# Designing a nanobody against an archaeal glutaredoxin

A phenylalanine on a loop is the only aromatic residue in this binding site, which otherwise mixes aliphatic, polar and charged groups. The target is a glutaredoxin family protein from a Candidatus Bathyarchaeota archaeon, possibly just one domain of it. All structures and binding effects here come from computation, and none is an experimental measurement.

Target sequence: METVIVDGTNTKNKVFLYTLSTCGWCKKLRELLSENSVRYEYMELDKATREDQLEAVEELKARKLPVAFPITVINDETVIQGFKKDELVGALGL

Starting nanobody: QVQLVESGGGLVQVGGSLRLSCVVSGSDFSDSNPGWYRQAPGKRREMVADIYSFGLPLYAGSVKGRFTISRDNAKKTSYLQMNNVKPEDTGVYYCRLENFGDYWGQGTQVTVSS

Modelled complex:
């Protein structure tokens, strides 16, 4: 899977995002993380290969998650769907 | 509120073609995953095709190679192009919109005659 790492001094959590490059809420989510210096990794599914898109869909369906963005995965365990600012702040300790 | 309006159903001969349309209002269509489902008399509603917001289409095995799902984000519309139709394609076709909710149209009848 091809992903992008955005560095940051806050490495308390492993943060991975499923995003679309054209999604305004995905941009706001990334802004929140960067404003708080959070290191995170993300994928833009609309720019991904068909193979990577299929793999991501299979992963989301295996987790019983709707295929709707953004999706934040914290420490491979906690999943927050959508830009839920208060929930994100709480889960990440920001 | 989200509304889905299907159109394009009707009578079609075996081997013929038909194009269904679903116009969506009251939602952010470009972020959604439209789909088409169908229900034949006495059977359960089944998936026909989905198209994800990032453009990936998925098809039921029974329609792959004959049906094509597409979307036009500017018109907030999804399409199902039905080619080489068979009698088993007869049923009520429902537009579905999946995002942070699950929304359905009222359905449009497709009848394949020999």
């Amino acid at each position: 899977m091809e992903t992008v790492i955005v560095d940051g001094t806050n490495t308390k959590n492993k943060v991975f995002l499923y995003t679309l490059s054209t999604c305004g809420w995905c941009k706001k989510l990334r802004e929140l993380l960067s404003e708080n210096s959070v290191r995170y990794e993300y994928m833009e599914l609309d720019k991904a290969t068909r193979e990577d898109q299929l793999e991501a869909v299979e992963e989301l369906k295996a987790r019983k998650l709707p295929v709707a963005f953004p999706i934040t995965v914290i420490n491979d365990e906690t999943v927050i769907q959508g830009f839920k600012k208060d929930e994100l702040v709480g889960a990440l300790g920001l | 509120q989200v509304q889905l309006v299907e159109s394009g159903g009707g009578l079609v001969q075996v081997g013929g073609s038909l194009r269904l349309s679903c116009v969506v209002s009251g939602s952010d269509f470009s972020d959604s995953n439209p789909g088409w489902y169908r229900q034949a008399p006495g059977k359960r509603r089944e998936m026909v095709a989905d198209i994800y917001s990032f453009g990936l289409p998925l098809y039921a095995g029974s329609v792959k190679g004959r049906f094509t799902i597409s979307r036009d984000n500017a018109k907030k519309t999804s399409y199902l192009q039905m080619n080489n139709v068979k009698p088993e394609d007869t049923g009520v076709y429902y537009c579905r919109l999946e995002n942070f909710g699950d929304y359905w149209g009222q359905g449009t009848q497709v009848t394949v005659s020999s």

Residues are numbered sequentially along each chain, without an antibody numbering scheme. In the binder's CDR2, F54 nestles among target L20, L45, D46, Q53, V57, V67 and that phenylalanine, F69. Binder Y52 and L56 lie alongside, with N33 contributing from CDR1 and F100 from CDR3. Each trial is compared with the baseline, the best design so far.

## S53N

What happens when the binder's CDR2 serine becomes asparagine? Predicted binding is essentially unchanged. S53 only grazes target L20 and F69, and N53 only grazes L20, so the amide finds no new partner. The baseline keeps serine.

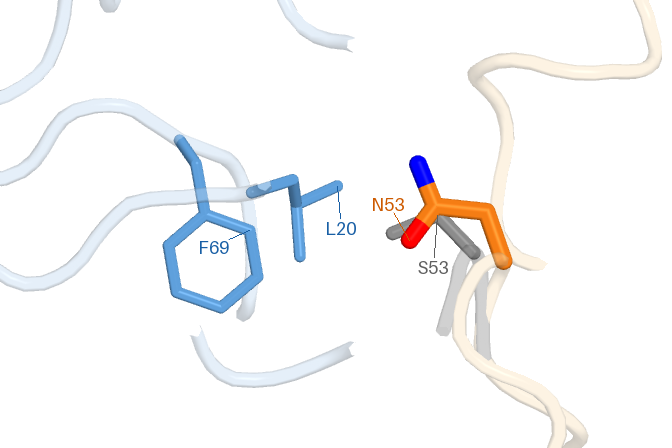
S53N beside target L20 and F69, with the old side chain gray, the new one orange and target residues blue. Throughout, dashed lines are the polar contacts of just the one model drawn; the text counts only contacts that most of the models share.

## N33Y

How does tyrosine fare at binder position 33? N33Y is predicted to weaken binding. The asparagine hydrogen-bonds to the backbone of target V67, whereas the variant has no reliable modelled placement. A bulky ring probably cannot reproduce that short polar link, and N33 stays.

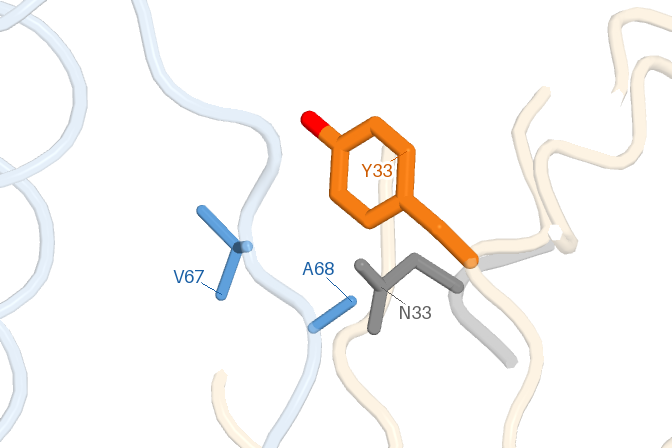
N33Y near target V67 and A68.

## N99W

What does tryptophan do at position 99 in the binder's CDR3? Predicted binding stays about the same. N99 brushes target A68, while W99 makes no lasting contact, so its large surface apparently goes unused. The mutation is not kept.

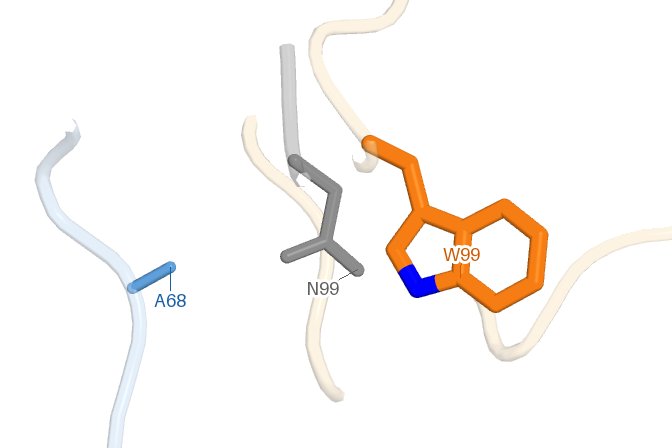
N99W near target A68.

## Y52D

What follows from putting aspartate at binder position 52? The mutation is predicted to destabilize the complex. Y52 rests against target V57 and V67 and hydrogen-bonds to K61; with D52, the binding arrangement is uncertain. Aspartate could in principle pair with lysine, but it probably lacks the reach and cannot cover the valines. Y52 remains.

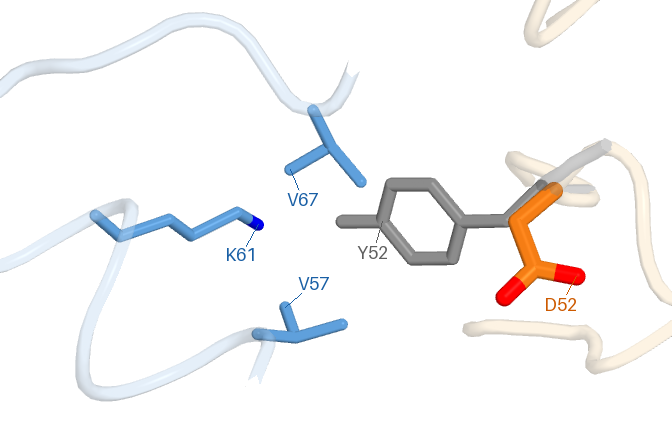
Y52D laid onto the earlier design's pose, with target V57, K61 and V67.

## F100Y

How does adding a hydroxyl to binder F100 affect the complex? F100Y leaves predicted binding about level. Phenylalanine lies against target A68, Q81 and G82, and tyrosine retains A68 and Q81. Either ring seems to serve here, and the baseline is unchanged.

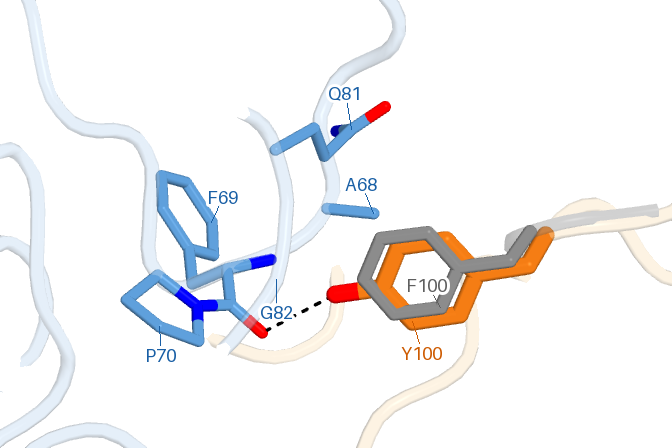
F100Y with target A68, F69, P70, Q81 and G82.

## N33L

What if binder N33 becomes leucine? This variant is predicted to bind more weakly, and its position on the target is unresolved. Leucine is close to asparagine in size but cannot hydrogen-bond to the backbone of target V67. Together with N33Y, this suggests that the amide matters, so it is retained.

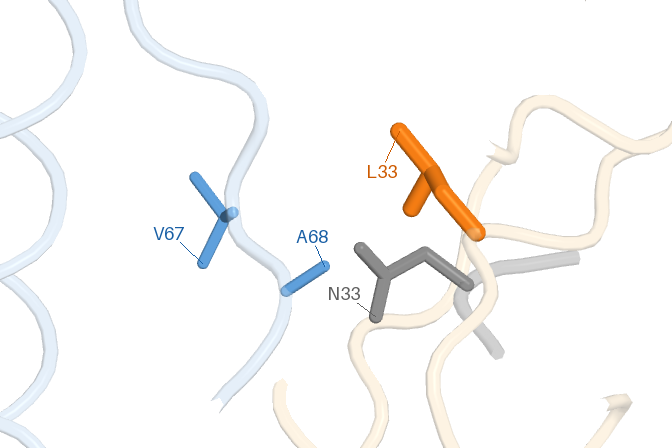
N33L near target V67 and A68.

## F54Y

What does a hydroxyl do on binder F54? Predicted binding is much weaker. The phenylalanine's contacts, including target L20, L45, V57, V67 and F69, give way to a complex that cannot be modelled with confidence. This largely nonpolar pocket may have neither room nor a partner for the hydroxyl. F54 stays.

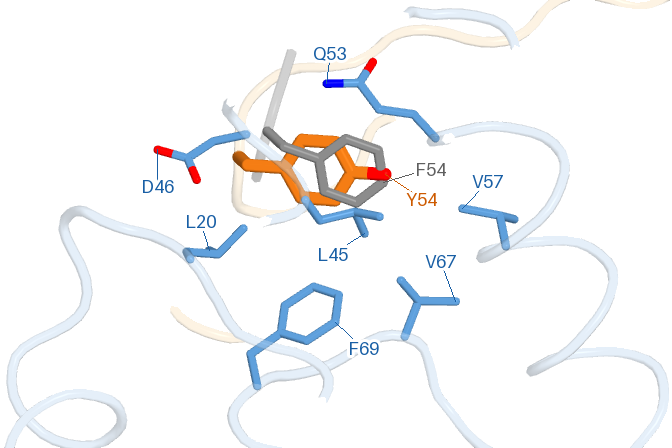
F54Y among target L20, L45, D46, Q53, V57, V67 and F69.

## G101E

What comes of replacing the binder's CDR3 glycine with glutamate? G101E is predicted to strengthen binding greatly. Neither residue touches the target consistently, but binder E98 now meets target P66, and binder F100 reaches target F69. Replacing flexible glycine may settle the loop into a shape that presents these neighbors better. This design becomes the baseline.

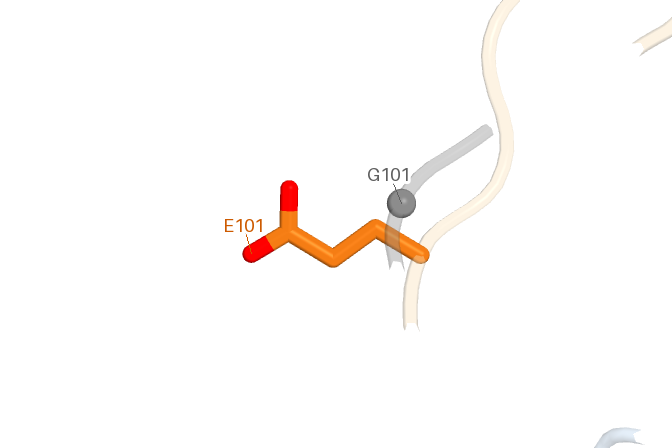
G101E, with no target residue close enough to be drawn.

## E98D

What is the effect of shortening binder E98 to aspartate? Predicted binding is sharply reduced. E98 leans on target P66, while D98 holds no stable contact, and binder F100 loses target F69 and G82. The charge is the same, so glutamate's length probably helps seat CDR3. The baseline keeps E98.

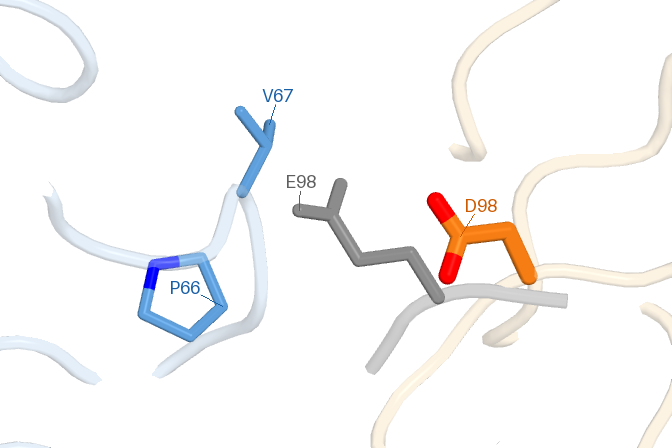
E98D near target P66 and V67.

## S53F

How does phenylalanine fare in place of binder S53? S53F is predicted to destabilize the complex severely. The new ring presses on target L20 and F69, which serine only skims, but binder F54 loses L20, V67 and F69. The two rings appear to compete for one surface, and serine is retained.

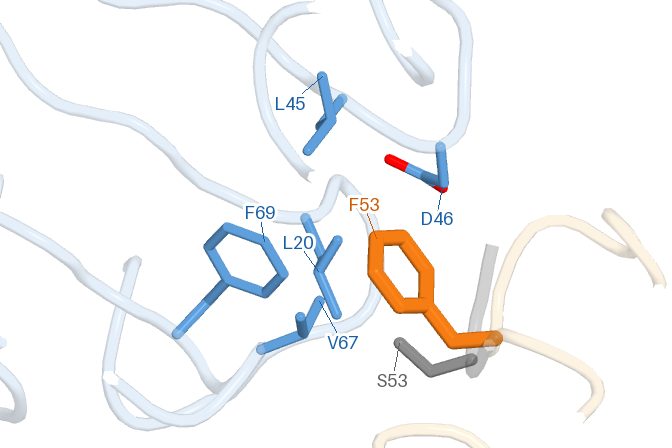
S53F with target L20, L45, D46, V67 and F69.

## S53L

And what about leucine at binder position 53? There is little change in predicted binding. L53 sits more fully against target L20 than serine does, and binder D50 gains a salt bridge to target K61. However, binder F54 loses L20 and binder F100 loses target F69. Gains and losses may cancel, and the baseline stands.

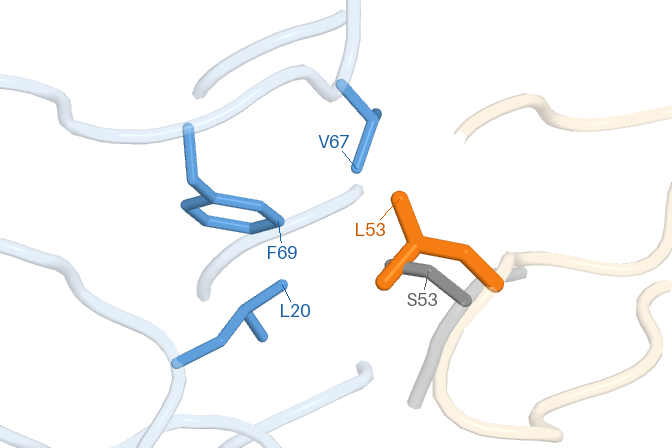
S53L with target L20, V67 and F69.

## F54Y with E101 present

How does tyrosine at binder position 54 behave in the current baseline? Predicted binding is again far weaker. Phenylalanine fills the pocket around target L45, V57 and F69, whereas the tyrosine variant finds no dependable placement. The change in CDR3 does not seem to offset the hydroxyl's cost, so F54 remains.

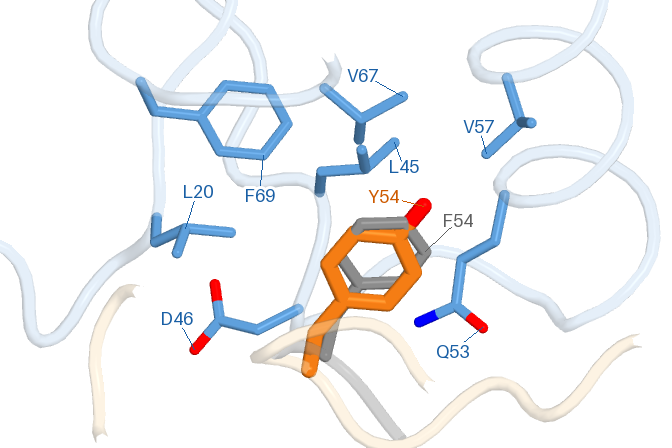
F54Y among target L20, L45, D46, Q53, V57, V67 and F69.

## F54L

What happens when binder F54 becomes leucine? The variant is predicted to bind much more weakly. L54 keeps target L45, Q53 and F69 and adds a backbone hydrogen bond with Q53, but gives up L20, D46, V57 and V67. Binder F100 also loses target F69 and G82. Leucine is probably too small to span the pocket, and it is discarded.

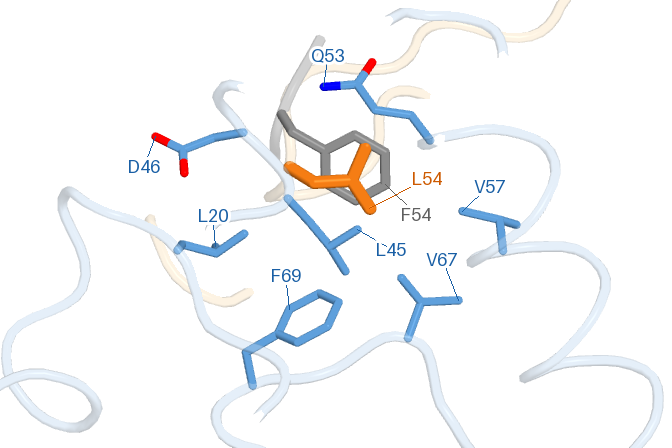
F54L among target L20, L45, D46, Q53, V57, V67 and F69.

## P57I

What does exchanging the binder's CDR2 proline for isoleucine do? Predicted binding is improved. Both residues merely brush target R50, so direct contact does not explain the gain, although binder E98 now also reaches target V67. Removing proline's backbone constraint may let the nanobody settle differently. P57I joins G101E in the baseline.

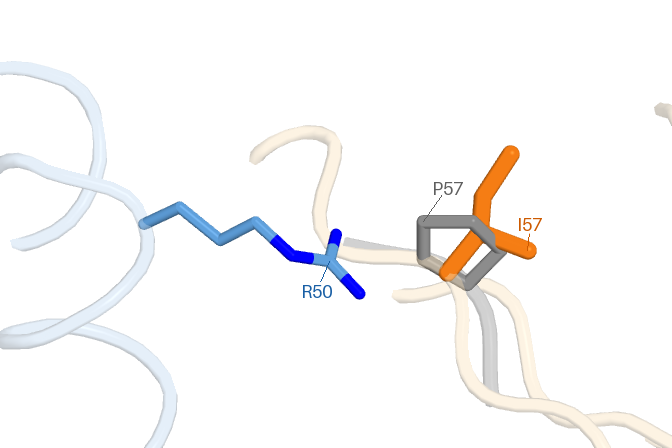
P57I beside target R50.

## I57D

What if binder I57 becomes aspartate? Predicted binding holds roughly steady. D57 turns a glancing contact with target R50 into a salt bridge and a backbone hydrogen bond, whose benefit may be offset by the cost of shedding water. That such different residues perform alike suggests that leaving proline behind is what counts. The baseline keeps I57.

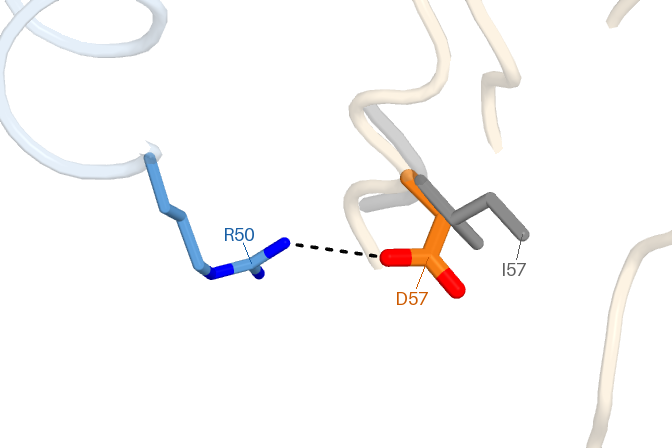
I57D beside target R50.

## F54L with I57 present

How does leucine at binder position 54 fare now? F54L is predicted to weaken binding heavily. This time no trustworthy arrangement replaces the ring's packing between target L20, V57, V67 and F69. An underfilled pocket is again a plausible cause, and F54 stays.

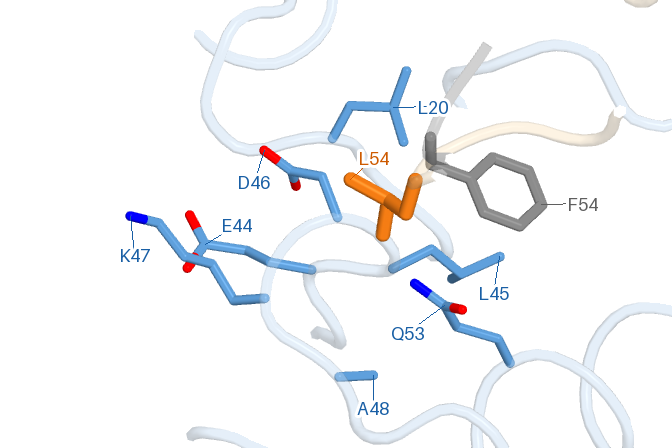
F54L laid onto the earlier design's pose, with target L20, E44, L45, D46, K47, A48 and Q53.

## F54M

What does methionine do at binder position 54? Predicted binding is weaker. M54 retains target L45, D46, Q53, V57 and F69 and gains a backbone hydrogen bond with Q53, but misses L20 and V67. Its flexible chain seems to cover only part of what the flat ring does, and the mutation is not adopted.

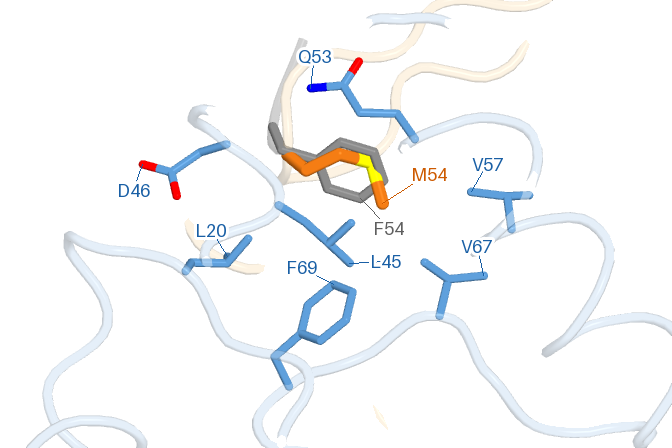
F54M among target L20, L45, D46, Q53, V57, V67 and F69.

## The resulting design

The best design carries P57I and G101E. It is predicted to bind much more tightly than the starting nanobody, and its interface is modelled with confidence.

Final nanobody: QVQLVESGGGLVQVGGSLRLSCVVSGSDFSDSNPGWYRQAPGKRREMVADIYSFGLILYAGSVKGRFTISRDNAKKTSYLQMNNVKPEDTGVYYCRLENFEDYWGQGTQVTVSS

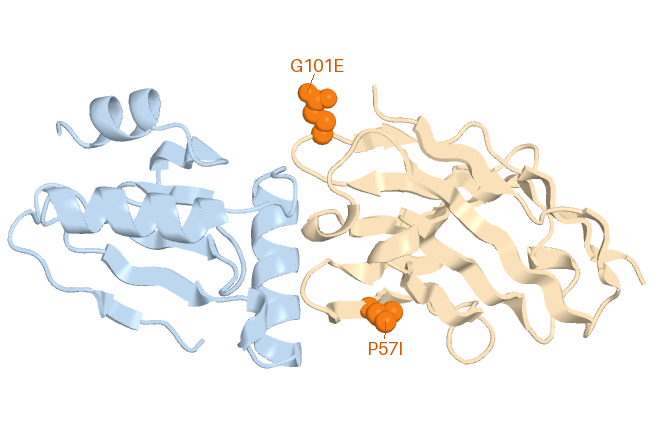
The whole final complex, with the target pale blue, the binder pale orange and side chains that differ from the start as orange spheres.

## What this target wants from a binder

The predictions favor phenylalanine at binder position 54, filling the pocket between the target's helical residues and L20, V67 and F69. Beside it, they favor Y52 to cover target V57 and V67 and reach K61, and N33 to hydrogen-bond to the backbone of V67. Binder D50 also pairs with K61, and binder L56 lies against target R50, Q53 and V57, though no trial varies either.

In CDR3, they favor the reach of E98, which contacts target P66 and V67 and hydrogen-bonds to the latter's backbone. They also favor keeping a ring at binder position 100, where phenylalanine covers target A68, F69, Q81 and G82. Away from the main contacts, glutamate is preferred to glycine at 101, and isoleucine or aspartate to proline at 57, possibly through loop shape.

The predictions argue against tyrosine, leucine or methionine at 54, phenylalanine crowding in at 53, aspartate at 52 or 98, and tyrosine or leucine at 33. A new contact at the rim is no guarantee of tighter predicted binding, especially if it displaces the central ring.